The target is a thioesterase from Pseudomonadota: MKFSLPQKKVFLHSSNITVNWGDMDALGHVNNTMYFRYMETARVNWLNSLGIKLGENNQSFIIVNAFCEFLAPLTYPQTLEIKTFISKMGNTSIDISHDLEIEDQDQKPNLIANGFVTCVWFDFKENKSASLPTVLTDLFRNLK

The starting binder is a nanobody, numbered sequentially along its chain: EVQLVESGGGLVQAGGSLRLSCVASGITFLSDHVAWYRQPPGNERDWVATIFNENTYYADSVKGRFTVSRDNAKNTLYLQMNSLEPEDTATYYCWDTKNLIWGQGTLVTVSS

Folding the sequences together gives this model.
Amino acid sequence: MKFSLPQKKVFLHSSNITVNWGDMDALGHVNNTMYFRYMETARVNWLNSLGIKLGENNQSFIIVNAFCEFLAPLTYPQTLEIKTFISKMGNTSIDISHDLEIEDQDQKPNLIANGFVTCVWFDFKENKSASLPTVLTDLFRNLK
Amino acid sequence: EVQLVESGGGLVQAGGSLRLSCVASGITFLSDHVAWYRQPPGNERDWVATIFNENTYYADSVKGRFTVSRDNAKNTLYLQMNSLEPEDTATYYCWDTKNLIWGQGTLVTVSS
């Protein structure tokens, strides 16, 4: 089954993330699993900018899927810009996509990967999904 | 009460240009996270362009043709729209993400 990225998306946040030398594998490129870590960091930075503390009141986002399309290899040293977008909001869930970009020699953005994740707001004390924090629902009141 | 007021919309032929303005009034200044959206007739509201922390971001459909900018002294957000196409026909809204304020919209009609 081929996963299709959402066509309509809304910009949320941008993070700069440094590639570490130890992120590379024996082939001399950043291991594909590290791309998911970079995207996770970008989501955490976004949530922190909104004042949302993961784990506070026994609640946090959990992910229920993750997708990454690898378009170009990545090596140390490099700084990534990771753009975070939302495409869908449910009662307890949000669909987030990411663009991972580097600047080329002409200072133009070059897309090296893109990703998608569905996040569910979860209450670990009650062991069930819960309504999204109001700060998020206030921000996205007009999303379809 | 704080308001965002868009202006500069109108009728323009394909290939033409328009500049939209969005002026914030009241005691609140435009935040560091402001954006333009548009709603084509009979469709949902689509994101167009954003200024976030002095950087600009564009939807793919407008990249290269539209430029978002701001003038902090005038508390105004701008959208320069070039090489307009009939598909750009919509009501354009400005949005302040941190203040959670929508403008009332300005209609842009692009005729072939």

Every structure and outcome here comes from a calculation, and none from a laboratory measurement.

Q: Binder Tyr57, in CDR2, lies against target Phe11, Ser14 and Lys83 and hydrogen-bonds to Glu81. What does valine in place of Tyr57 do?

A: Predicted affinity falls sharply relative to the reference, the best design so far, which remains the starting nanobody. No reliable pose emerges. Valine probably cannot span these strand residues, and it has no hydroxyl for Glu81.

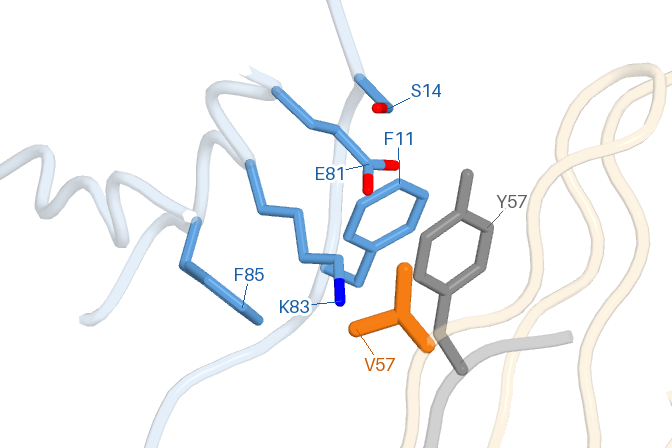
Valine (orange) in place of Tyr57 (gray), with target Phe11, Ser14, Glu81 and Lys83 in blue. Only one of the repeated predictions is pictured each time, with dashes for its possible hydrogen bonds; the discussion ignores those that don't recur across predictions.

Q: How does leucine in place of Tyr57 fare against the same target residues?

A: It is strongly disfavored by the calculation, and the binder's placement is uncertain. A longer hydrophobic side chain apparently still cannot stand in for the ring and its hydroxyl.

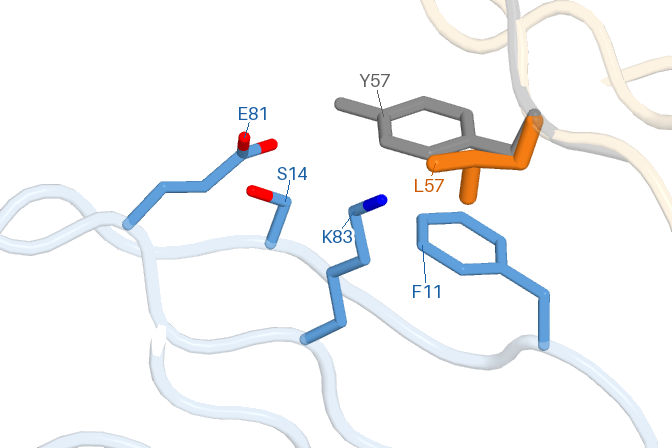
Leucine in place of Tyr57, overlaid on the reference pose near target Phe11 and Glu81.

Q: Binder His33, in CDR1, grazes target Phe11 and Leu12, while Leu100, in CDR3, rests on target Leu139. What about valine in place of His33 with tyrosine in place of Leu100?

A: The pair is predicted to be very harmful. Without a dependable pose, contacts cannot explain the loss, and neither replacement can be singled out.

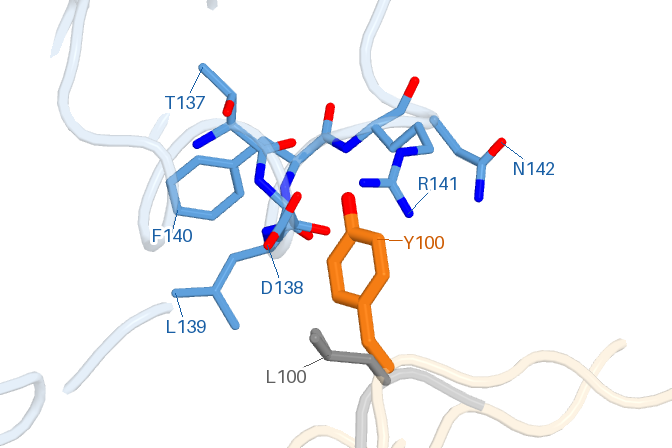
Tyrosine in place of Leu100, overlaid on the reference pose near target Leu139 and Asn142.

Q: Binder Thr50, in CDR2, meets target Phe11, and Thr97, in CDR3, just reaches target Leu139. What follows from phenylalanine in place of Thr50 and leucine in place of Thr97?

A: Predicted affinity drops steeply, leaving no well-defined complex. A ring at position 50 may crowd Phe11, though this step does not separate the two replacements.

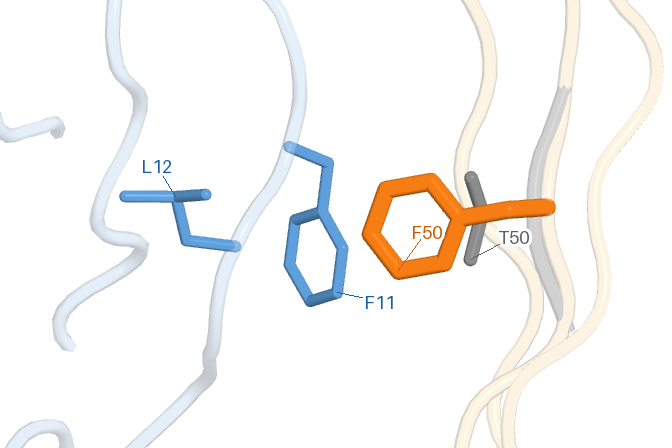
Phenylalanine in place of Thr50, overlaid on the reference pose near target Phe11 and Leu12.

Q: What does isoleucine in place of Tyr57 do where the binder meets target Phe11, Ser14, Glu81 and Lys83?

A: It is expected to hurt badly, and the pose is unresolved. Together with valine and leucine, it suggests that hydrophobicity alone does not satisfy this partly polar surface.

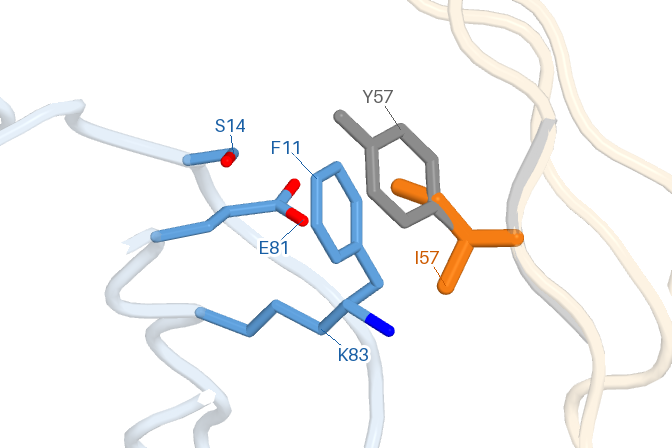
Isoleucine in place of Tyr57, overlaid on the reference pose near target Phe11 and Glu81.

Q: Binder His33 sits at the edge of target Phe11 and Leu12. What is the effect of asparagine in place of His33?

A: It is predicted to be harmless but brings no gain, so the reference keeps histidine. Asn33 only brushes Leu12, and exchanging one marginal contact for another probably matters little in this design.

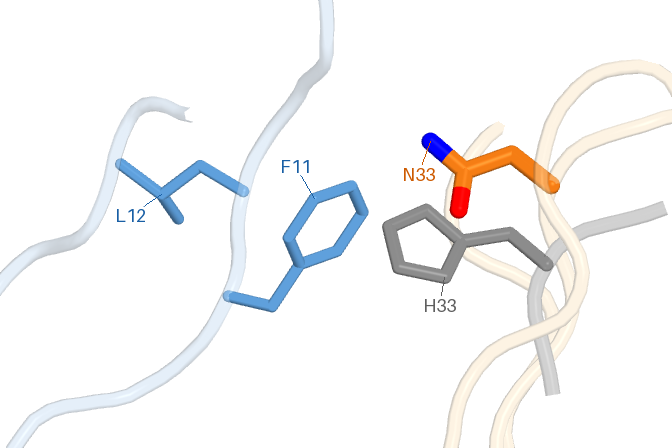
Asparagine in place of His33, beside target Phe11 and Leu12.

Q: Binder Phe52, in CDR2, covers target Phe11 and His13, and binder Tyr57 shares Phe11. What about asparagine in place of Phe52 with aspartate in place of Tyr57?

A: The calculation heavily disfavors them and cannot place the binder with confidence. Two short polar side chains likely strip much of the aromatic cover from Phe11.

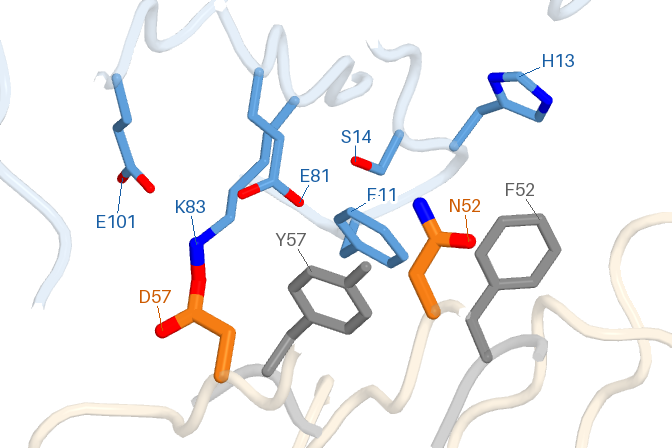
Asparagine in place of Phe52 and aspartate in place of Tyr57, near target Phe11, His13 and Glu81.

Q: Binder Thr97 makes only glancing contact with target Leu139. What does tyrosine in place of Thr97 do?

A: Predicted affinity rises greatly, and this variant becomes the reference. Tyr97 nestles against target Leu50 and Leu139 and hydrogen-bonds to Trp46. The longer side chain seems to reach a hydrophobic patch on the helices that threonine largely misses.

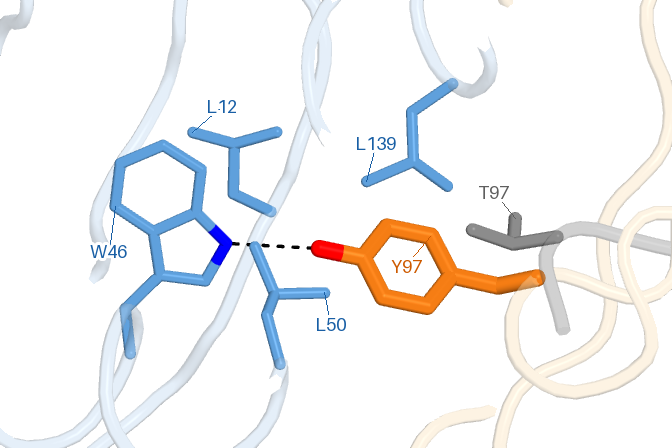
Tyrosine in place of Thr97, among target Trp46, Leu50 and Leu139.

Q: With Tyr97 carried forward, how does the binder fare with aspartate in place of Tyr57, the partner of target Phe11, Ser14, Glu81 and Lys83?

A: This replacement is predicted to be severely harmful and gives no trustworthy pose. Aspartate removes the ring and may also repel Glu81, despite the nearby Lys83.

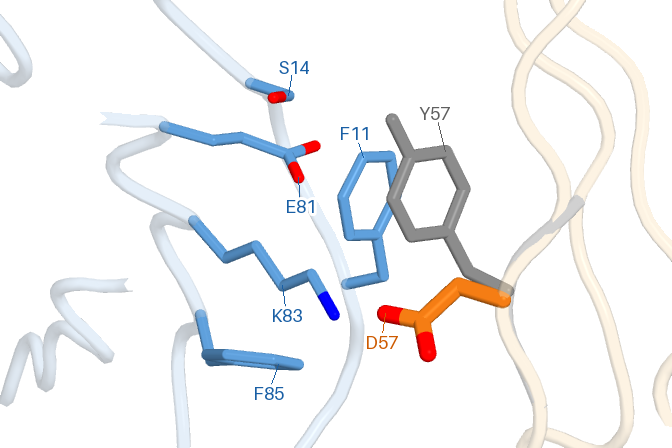
Aspartate in place of Tyr57, overlaid on the reference pose near target Phe11, Glu81 and Lys83.

Q: Binder Asn55, in CDR2, has no lasting contact with the target. What comes of arginine in place of Asn55?

A: It is favored by the calculation and joins Tyr97 in the reference. Arg55 forms a salt bridge with target Glu81, so its reach and positive charge plausibly account for the gain.

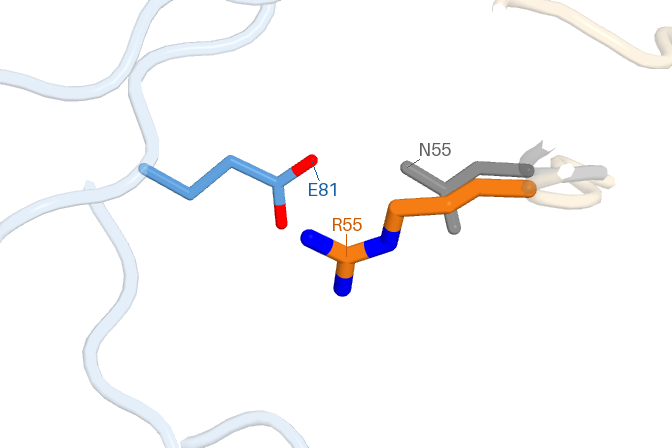
Arginine in place of Asn55, beside target Glu81.

Q: Binder Tyr97 touches target Trp46, Leu50 and Leu139. What about glutamate in place of Tyr97?

A: Predicted affinity falls a long way. Glu97 retains only Leu50, and a carboxylate probably suits this hydrophobic patch poorly. Elsewhere, binder Tyr57, Leu100 and Trp102 lose their packing with target Ser14, Leu139 and Asn142, respectively, while binder Arg45 picks up Asn142 and binder Trp95 picks up Leu139.

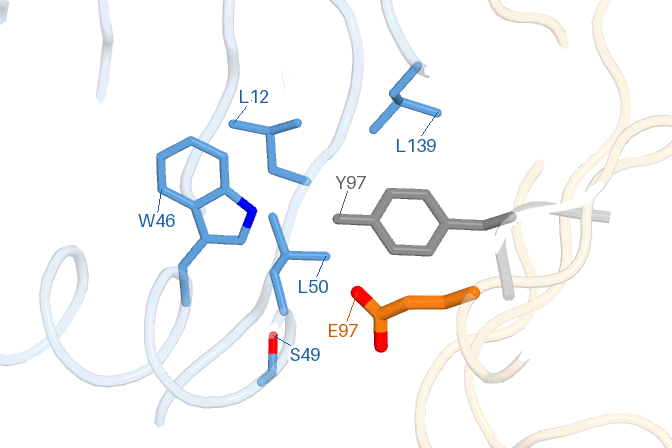
Glutamate in place of Tyr97, among target Trp46, Leu50 and Leu139.

Q: Binder His33 now leans on target Phe11, while Asn99, in CDR3, has no regular partner. What do asparagine in place of His33 and arginine in place of Asn99 do?

A: They are expected to hurt considerably, and neither is kept. Asn33 merely skims target Leu12 and Arg99 finds no stable contact, although binder Trp95 gains target Asn142 and Leu143, and binder Trp102 bonds to the Asn142 backbone. Histidine may matter more now that it sits against Phe11, but the pairing leaves the cause open.

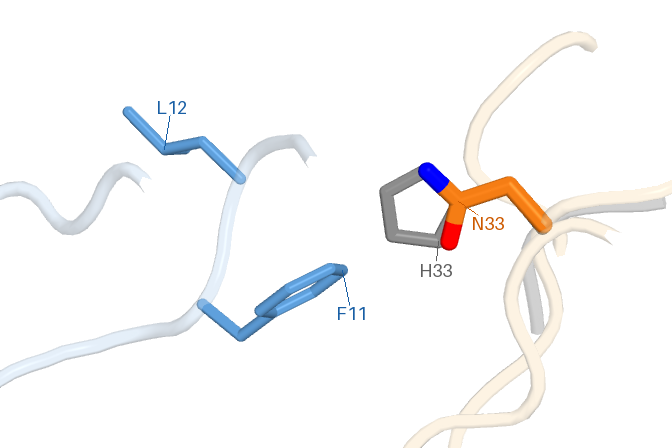
Asparagine in place of His33, near target Phe11 and Leu12.

Q: Binder Asn99 still lacks a partner, and Leu100 lies against target Leu139. What about arginine in place of Asn99 with methionine in place of Leu100?

A: The pair is predicted to be helpful, and both enter the reference. Met100 stays on Leu139, and Arg99 makes no consistent contact. Binder Trp95 gains target Leu143, and binder Trp102 hydrogen-bonds to the backbone of target Asn142. Flexible methionine may fit this helix better, but those added contacts also appear in the previous step and do not explain the gain alone.

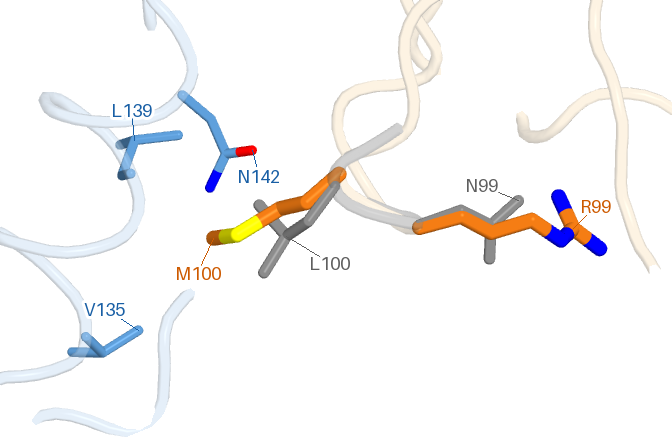
Arginine in place of Asn99 and methionine in place of Leu100, near target Val135, Leu139 and Asn142.

Q: Binder Thr50 contacts target Phe11, and Trp95, in CDR3, contacts target Leu143. How do valine in place of Thr50 and tyrosine in place of Trp95 fare?

A: Together they are strongly disfavored by the calculation. Val50 keeps Phe11, Tyr95 keeps Leu143 and hydrogen-bonds to target Asn142, and binder Tyr57 adds packing against target Glu81. However, binder His33 leaves Phe11, and binder Tyr97 loses target Trp46 and Leu50. The cost may lie in this wider shift, which either replacement could cause.

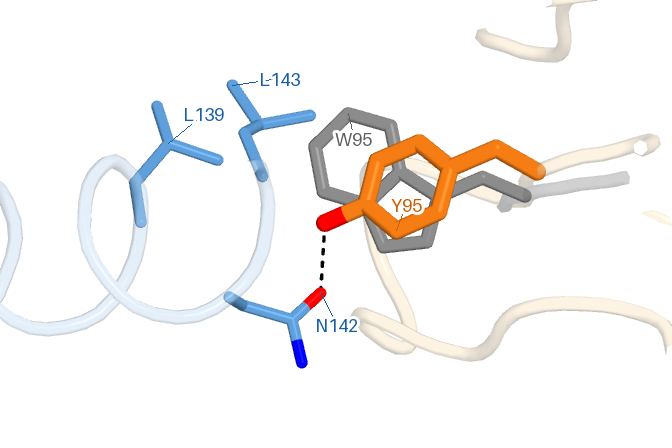
Tyrosine in place of Trp95, beside target Leu139, Asn142 and Leu143.

Q: Binder Phe52 now spans target Phe11, His13 and Ser14, and binder Tyr57 hydrogen-bonds to both target Ser14 and Glu81. What about leucine in place of Phe52 with tryptophan in place of Tyr57?

A: Predicted affinity plunges, and no convincing pose remains. Leucine may cover the strand less well, or tryptophan may be too bulky and miss the bonds that tyrosine makes.

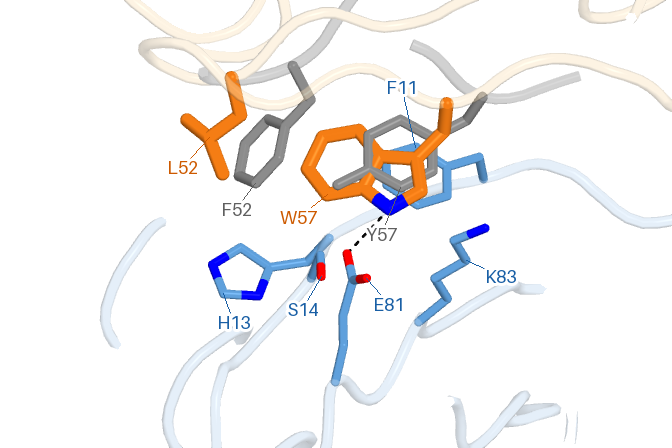
Leucine in place of Phe52 and tryptophan in place of Tyr57, near target Phe11, His13 and Glu81.

Q: Binder Tyr97 bonds to target Trp46 and rests on Leu50 and Leu139. What does arginine in place of Tyr97 do?

A: Predicted affinity is about unchanged, and the reference keeps tyrosine. Arg97 only grazes Leu50 and Leu139, but binder Trp95, Trp102 and the Met100 backbone gain hydrogen bonds to target Asn142. These may offset the lost contacts, so the bond to Trp46 appears dispensable here.

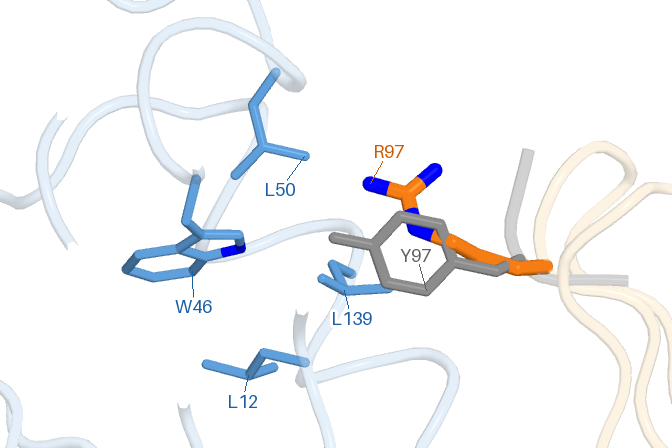
Arginine in place of Tyr97, among target Trp46, Leu50 and Leu139.

Q: Binder Phe52 and Tyr57 both lie on target Phe11 and Ser14. What follows from tyrosine in place of Phe52 and glutamine in place of Tyr57?

A: The combination is predicted to be very harmful, with no settled pose. Losing Tyr57 is the likelier cause, given the single replacements there, so the effect of Tyr52 stays unknown.

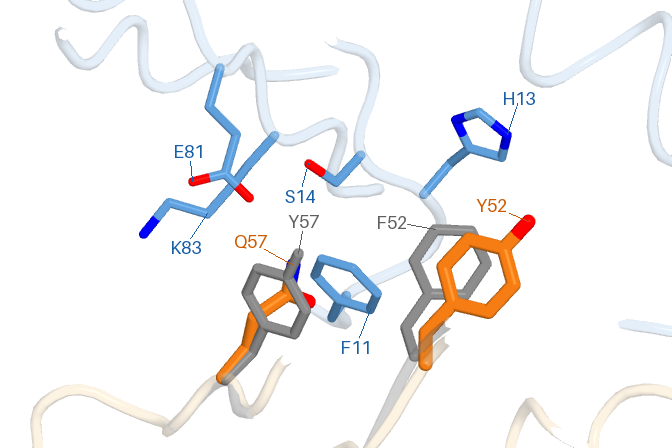
Tyrosine in place of Phe52 and glutamine in place of Tyr57, overlaid on the reference pose near target Phe11, His13 and Glu81.

The best design overall carries Arg55, Tyr97, Arg99 and Met100, with a confidently modelled interface and predicted affinity far above that of the start: EVQLVESGGGLVQAGGSLRLSCVASGITFLSDHVAWYRQPPGNERDWVATIFNERTYYADSVKGRFTVSRDNAKNTLYLQMNSLEPEDTATYYCWDYKRMIWGQGTLVTVSS

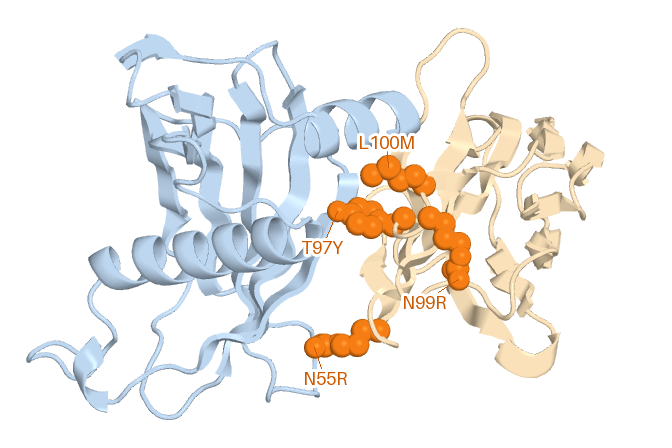
The final complex, with the target pale blue, the binder pale orange and side chains that differ from the start as orange spheres.

The predictions favor a binder that engages both the target's strands and its helices. On the strands, binder Trp47, Phe52 and Tyr57 gather aromatic rings around target Phe11, supported by binder His33 and Thr50. Position 57 prefers tyrosine to every alternative tried, and arginine at 55 pairs with target Glu81 and, in the final design, Glu103. From the framework, Tyr37 covers target Val10 and Leu143, and Asp46 pairs with target Lys8.

On the helices, the calculation favors a long side chain at binder position 97, tyrosine or arginine, near target Leu50 and Leu139. Binder Trp95, Met100 and Trp102 supply hydrophobic surface along target Leu139, Asn142 and Leu143, with methionine tested only alongside binder Arg99.

The predictions argue against aliphatic residues or aspartate at binder position 57 and glutamate at 97. They also suggest caution in changing 33, 50, 52 or 95, or putting tyrosine at 100, though those losses all come from paired replacements.